A nanobody against CheY, one substitution at a time

How does a binder hold a surface where charged side chains, greasy patches and backbone hydrogen-bonding groups lie side by side? Covering the greasy parts is favorable, but polar groups stripped of water need new partners. That was the problem posed by this site on the chemotaxis protein CheY from Hymenobacteraceae. All structures and binding effects here were computed rather than measured.

The target sequence was: MNSKNTPILLVEDDPLDVENIRRAFKAQGMENKVYVASTGTMALDMLLGTSEEVLSPAPKIILLDLNLPGMGGLEVLQAIRANHALRSCSVFVMTSSHDEKDVLNAYDLNVAGYIVKPIQYGSYTETVATLNSFWELIELPN

The starting nanobody was: QVQLVETGGGLVQPGGSLRLSCTASGFTFIFNAMTWYRQAPGKQRELVAVILVGTGRTNYTDSVRGRFTISRDNTKNMVYLQMNSLKPEDTAVYYCNVNSNASWGQGTQVTVSS

The two are predicted to dock like this:
């Protein structure tokens, strides 16, 4: 499955951030299906749950907000990395914080990239363009 | 295939209320965010409200906050927009959308006029 066809799982609890990211994907011409998990628990259920609750086909790209209510983004990332079936997923972490602890922890968990969330739609367009360029270079597994 | 049908528009006086409905099919409703947009004559389409269908979390553009309420009914695969305290600047065609749908439907006309 190449980057053009893989579903993307967006783990984000802020509805405006979700819509701004979706608009930015559309502006970049990306046709990938974008599924939304608004909690860490929901994200894990969609990735690892029963066949009736699991995304199919499985996403190869996960956009993960580290700042989630309840189960935080680092806990989600740890669960993803602990699971053999999800090891090949490219996880990009997003945060509104420049806190070096969050950045260092994300890199210790072998993420594909780290993104500080922009405040405005225009900044999201640049962020998505950067991600799209990265995805085209890494050639996702079939 | 994804299908979205907007209904409930009409003519209403300033200060009045309307409830718009969006019937959704062809996708897993709870895995998606759904939106209302509007487009006034001669203007660009603008975001009104967003709901994350799985949890029901919502947000709004500033011009409608406190007046409009987006909601959903997961058993009917429907999204609603309750519009209160309507103003002439709310006059527009209203569209619902889902984050995986590349196409816009016909929408439903809301006209606020005395």
């Amino acid at each position: 499955m190449n980057s053009k066809n893989t579903p993307i799982l967006l783990v984000e609890d802020d509805p405006l951030d979700v819509e701004n990211i979706r608009r930015a994907f559309k502006a970049q011409g990306m046709e990938n299906k974008v599924y939304v998990a608004s909690t860490g628990t929901m994200a894990l259920d969609m990735l690892l749950g029963t066949s009736e609750e699991v995304l199919s086909p499985a996403p190869k790209i996960i956009l993960l907000d580290l700042n989630l209510p309840g189960m935080g983004g680092l806990e989600v990332l740890q669960a993803i990395r602990a699971n053999h079936a999800l090891r090949s997923c490219s996880v990009f972490v997003m945060t509104s914080s420049h806190d070096e602890k969050d950045v260092l922890n994300a890199y210790d968990l072998n993420v594909a990239g780290y993104i500080v969330k922009p405040i405005q739609y225009g900044s999201y367009t640049e962020t998505v363009a950067t991600l799209n360029s990265f995805w085209e270079l890494i050639e996702l597994p079939n | 295939q994804v299908q979205l049908v907007e209904t409930g528009g009409g003519l209403v006086q300033p200060g009045g209320s309307l409830r718009l409905s969006c019937t959704a099919s062809g996708f897993t409703f709870i895995f998606n965010a759904m939106t209302w947009y509007r487009q006034a004559p001669g203007k660009q389409r603008e975001l009104v409200a967003v709901i994350l269908v799985g949890t029901g979390r919502t947000n709004y553009t500033d011009s409608v906050r406190g007046r409009f309420t987006i909601s959903r009914d997961n058993t009917k695969n429907m999204v609603y927009l309750q519009m209160n305290s309507l103003k002439p600047e709310d006059t527009a065609v209203y569209y619902c959308n889902v984050n995986s749908n590349a196409s816009w439907g016909q929408g439903t006309q809301v006209t606020v006029s005395s």

Residues are numbered sequentially along each chain, without an antibody numbering scheme. In the starting model, the binder's CDR1 placed Phe31 against target Tyr35, Met46, Glu53 and Leu55. CDR2 covered the region around target Pro15, framework residues met target Glu19, and CDR3 reached target Arg22 and Val34. Each variant was made from the best design so far, which I'll call the parent.

With N32G introduced into CDR1, predicted binding weakened sharply. Binder Asn32 had only grazed target Val34, yet the glycine variant had no reliable placement on CheY. So light a contact does not explain the loss, though glycine may have loosened the loop.

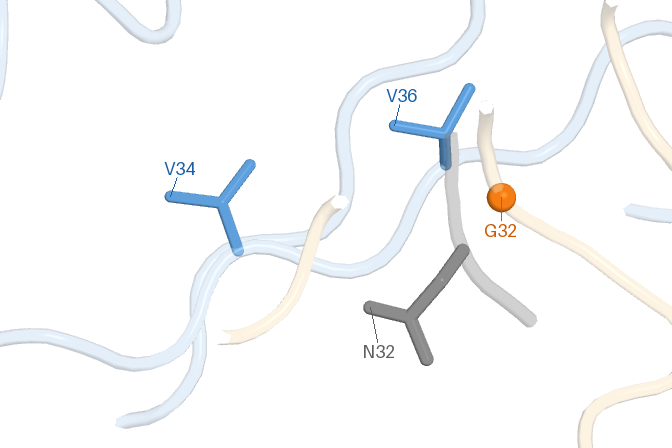
N32G near target Val34 and Val36, with the old side chain in gray, the new residue in orange and target residues in blue. Each close-up shows one of several predicted models, with close polar atoms joined by dashes; a bond that most other predictions lack is treated as absent in the text.

Introducing N99K into CDR3 greatly lowered predicted binding. Binder Asn99 had rested on target Arg22 and hydrogen-bonded to the Val34 backbone. With lysine, no convincing complex emerged, perhaps because a long, positive side chain was unwelcome beside arginine.

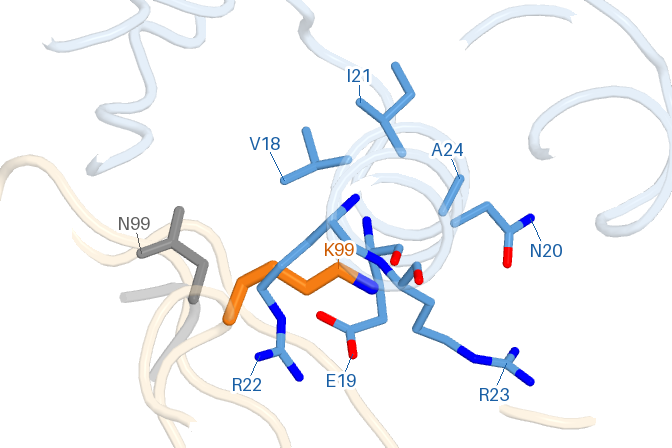
N99K overlaid on the parent's pose, with target residues including Glu19, Arg22 and Arg23.

Modelled binding by the F31M variant trailed that of the parent. Methionine kept phenylalanine's neighbors, target Tyr35, Met46, Glu53 and Leu55, and the backbone hydrogen bond with Val36. The contacts alone therefore gave no explanation, but a flexible chain may cover this patch less well than a flat ring.

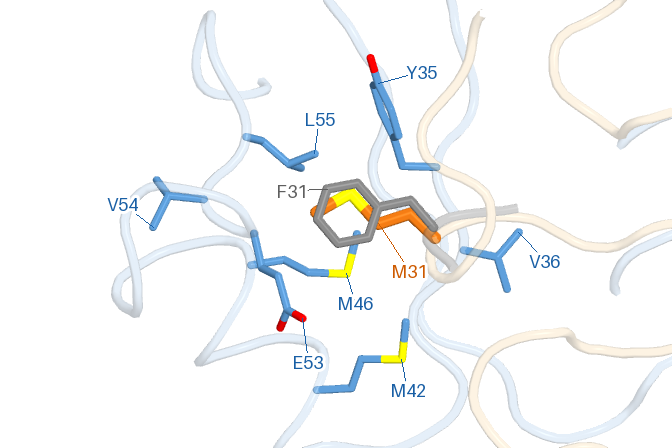
F31M among target Tyr35, Met46, Glu53 and Leu55.

When L52F was introduced into CDR2, computed binding fell steeply. Binder Leu52 had nestled against target Asp13, Pro15 and Val18, whereas the phenylalanine variant could not be placed with confidence. The rigid ring was probably a poor fit for that space.

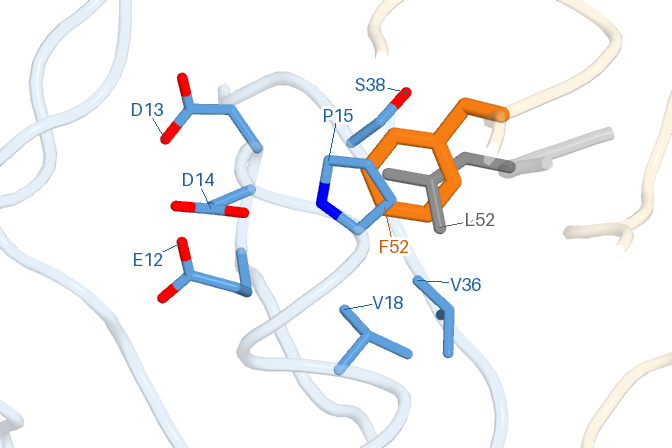
L52F beside target Asp13, Pro15 and Val18.

Introducing F31W raised predicted binding. Tryptophan preserved the contacts of phenylalanine and also reached target Val54, while binder Ser100 came to rest on target Lys33. The broader ring plausibly covered more of this largely hydrophobic patch. This variant became the parent.

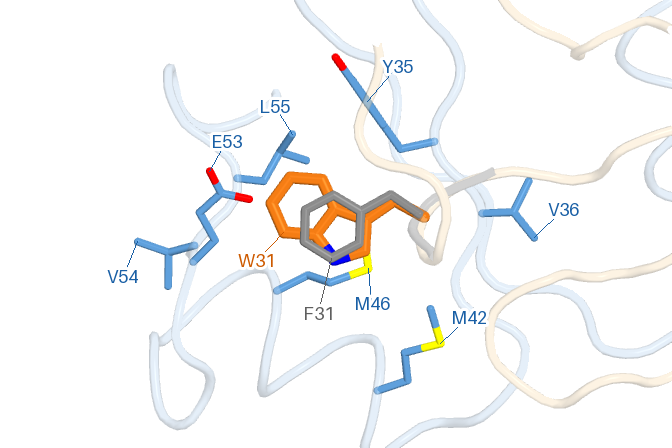
F31W with target Tyr35, Met46, Glu53, Val54 and Leu55.

Predicted binding by the N99S variant surpassed that of its parent. Serine kept the contact with target Arg22 and the hydrogen bond to the Val34 backbone, and it added packing and a backbone-to-backbone bond with that valine. Binder Ser100 also paired its backbone with Val34, binder Asn97 hydrogen-bonded to target Arg22, and binder Arg57 settled against target Pro15. In exchange, Ser100 left target Lys33, and binder Thr55 lost its hydrogen bond to target Ser38. The smaller side chain seemingly let CDR3 lie closer to the target's strand. N99S was carried forward alongside F31W.

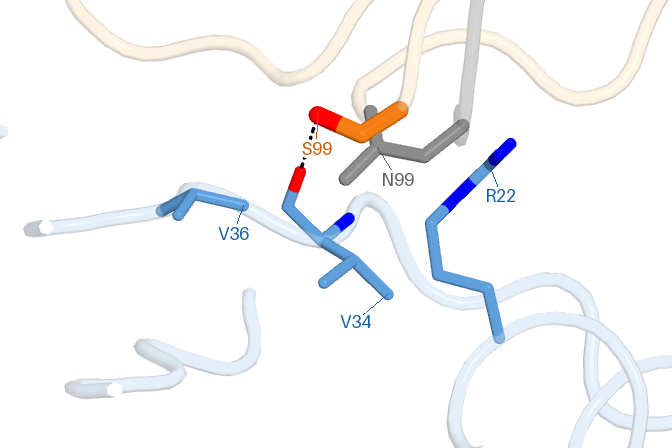
N99S beside target Arg22, Val34 and Val36.

With N32Y introduced into this new parent, predicted binding became far weaker. Binder Asn32 had brushed target Val34 and Val36, but tyrosine found no consistent partner, and the nanobody shifted on CheY. Binder Arg57 left target Pro15, and binder Asn97 and Val98 lost their hydrogen bonds to target Arg22. Since both glycine and tyrosine fared badly, asparagine may have been supporting the loop's shape.

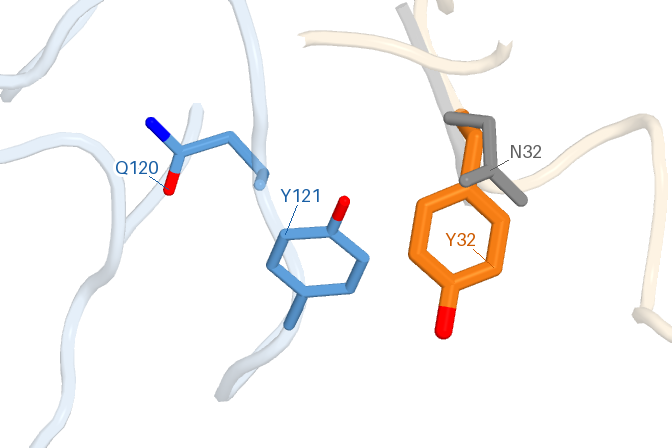
N32Y with the parent overlaid on the variant's pose, showing target Gln120 and Tyr121.

Introducing R57A into CDR2 left predicted binding essentially intact. Alanine still touched target Pro15 but gave up arginine's salt bridge to Asp13 and its hydrogen bond to that residue's backbone. Those bonds may have been worth little, as often happens when water competes for charged groups. With no clear gain, the parent stayed.

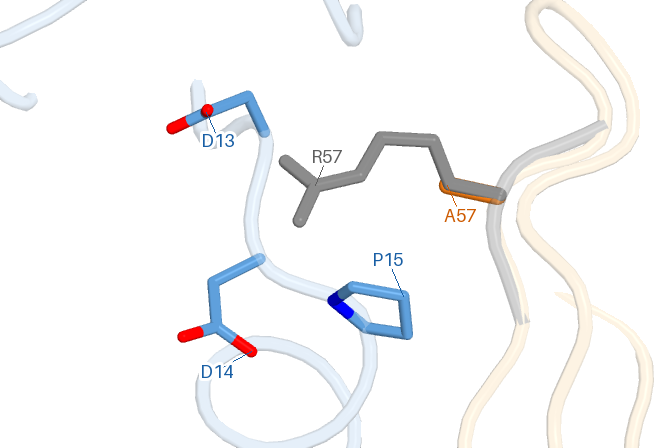
R57A beside target Asp13, Asp14 and Pro15.

Computed binding by the V50S variant fell far behind that of the parent. Both side chains contacted target Pro15, and binder Thr35 even gained a hydrogen bond to target Glu19, so no lost contact accounted for the result. One possibility is that burying a hydroxyl against proline's nonpolar ring carried a heavy cost.

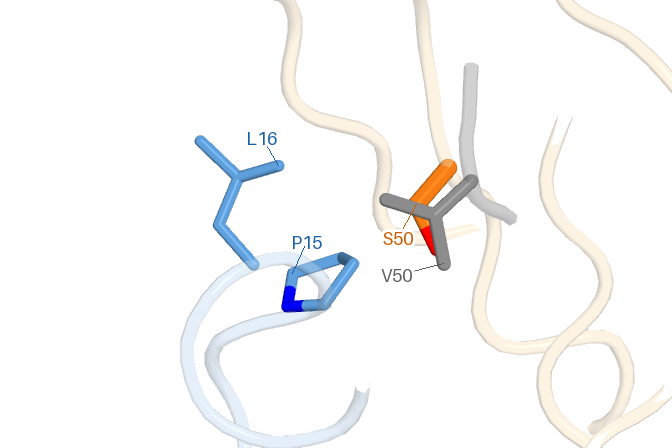
V50S next to target Pro15 and Leu16.

When I30V was introduced into CDR1, predicted binding stayed about the same. Isoleucine and valine both merely skimmed target Val36 and Met42, so the missing carbon presumably had little to do at the interface. The parent kept Ile30.

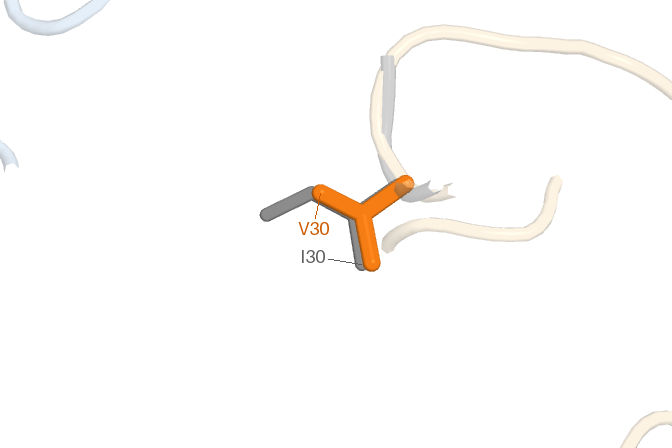
I30V, with no target residue near enough to be drawn.

Introducing L52K lowered modelled binding drastically. In the parent, Leu52 lay against target Asp13, Pro15, Val18 and Ser38; with lysine, there was no dependable binding arrangement. You might have expected a salt bridge to Asp13, but burying a charge beside proline and valine may have cost more. Together with L52F, this suggested that both shape and nonpolar character mattered.

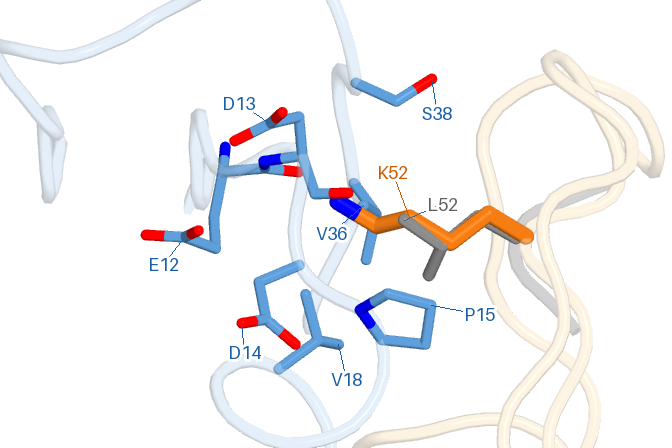
L52K overlaid on the parent's pose, near target Asp13, Pro15, Val18 and Ser38.

Predicted binding by the S99K variant trailed the parent's by a wide margin. Binder Ser99 had fitted against target Arg22 and bonded to the Val34 backbone, and lysine again left the complex uncertain. Crowding and charge repulsion remained the likely reasons.

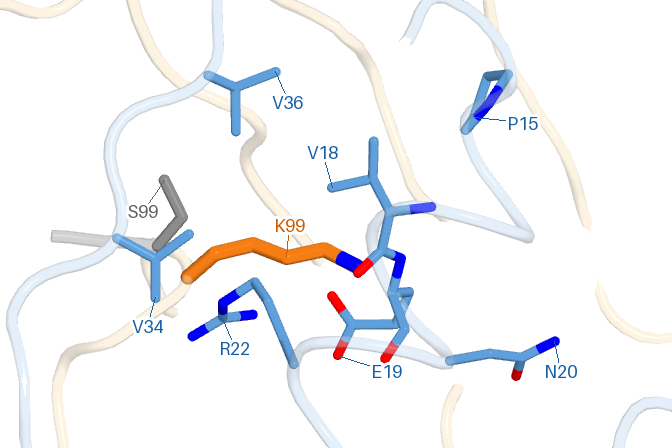
S99K overlaid on the parent's pose, with target Glu19, Arg22 and Val34.

With V98Y introduced into CDR3, computed binding weakened. Tyrosine kept the backbone hydrogen bond to target Arg22, but binder Asn97 lost its own bond to that arginine, and binder Ser99 lost its backbone pairing with target Val34. The bulkier residue apparently nudged its neighbors out of position.

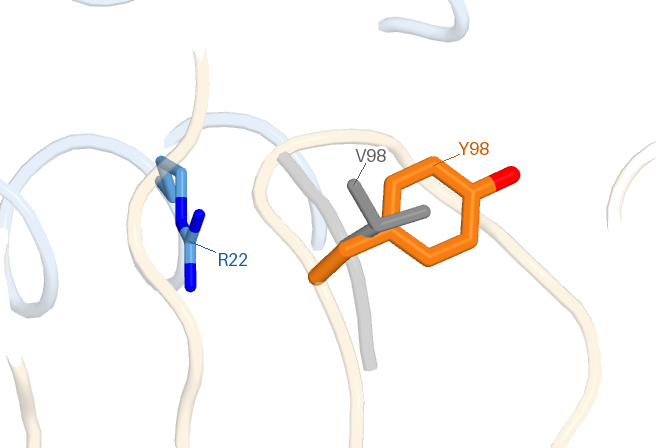
V98Y beside target Arg22.

Introducing W31L cut predicted binding severely. Leucine retained target Tyr35, Met46 and Glu53, along with the backbone bond to Val36, but no longer reached Val54 or Leu55. That fitted the earlier substitutions here, which pointed to a preference for a broad aromatic surface.

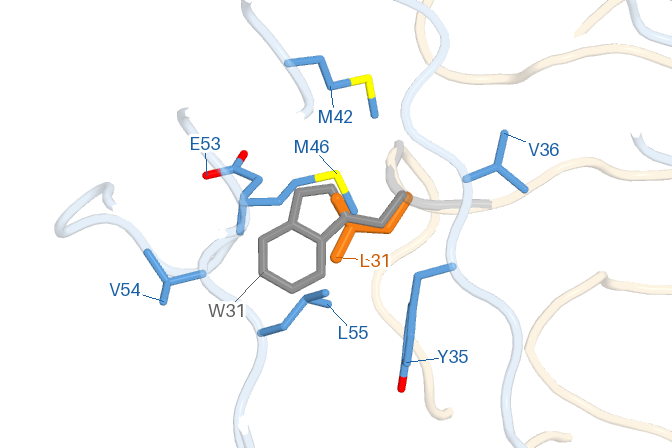
W31L with target Tyr35, Met46, Glu53, Val54 and Leu55.

Modelled binding by the G54P variant was far below that of the parent. Binder Gly54, in CDR2, had sat at the fringe of target Ser38 and Met42, and proline actually made firmer contact with Met42. The contacts thus left the loss unexplained, although the loop may need backbone angles that proline cannot adopt.

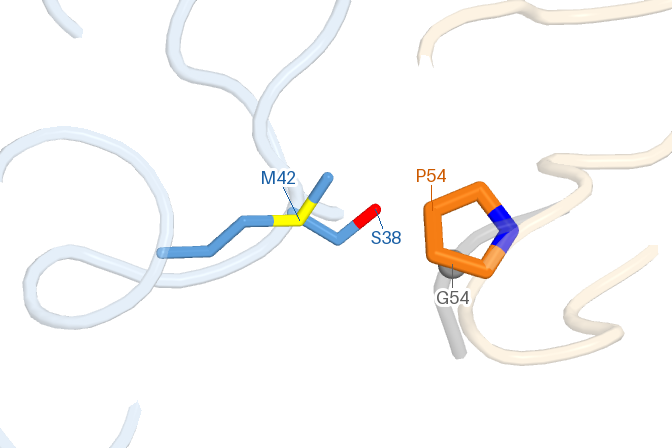
G54P near target Ser38 and Met42.

The best design overall was F31W/N99S. It was predicted to bind far better than the starting nanobody, with moderate confidence in the modelled interface.

Its sequence was: QVQLVETGGGLVQPGGSLRLSCTASGFTFIWNAMTWYRQAPGKQRELVAVILVGTGRTNYTDSVRGRFTISRDNTKNMVYLQMNSLKPEDTAVYYCNVSSNASWGQGTQVTVSS

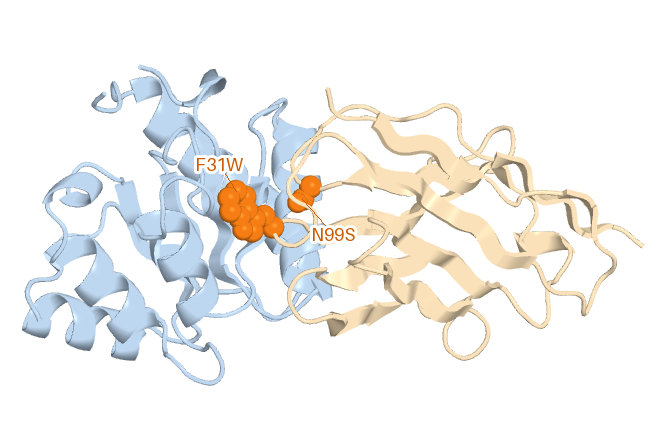
The whole F31W/N99S complex, with the target in pale blue, the binder in pale orange and the substituted side chains as orange spheres.

So what did this target want from a binder? The predictions favored a large aromatic residue at binder position 31, with tryptophan spanning target Tyr35, Met46 and the loop from Glu53 to Leu55. At position 99 they favored a small, uncharged serine, with the CDR3 backbone paired to target Val34 and binder Asn97 and Val98 holding target Arg22. Over target Pro15, they preferred the aliphatic side chains of binder Val50 and Leu52. Binder Thr35, Tyr37 and Leu47 surrounded target Glu19, but were never varied.

The predictions tolerated valine at binder position 30 and alanine at 57, even at the price of a salt bridge. They disfavored methionine or leucine at 31, serine at 50, phenylalanine or lysine at 52, tyrosine at 98 and lysine at 99. They also favored keeping binder Asn32 and Gly54, which hardly met the target but may have shaped the loops that did.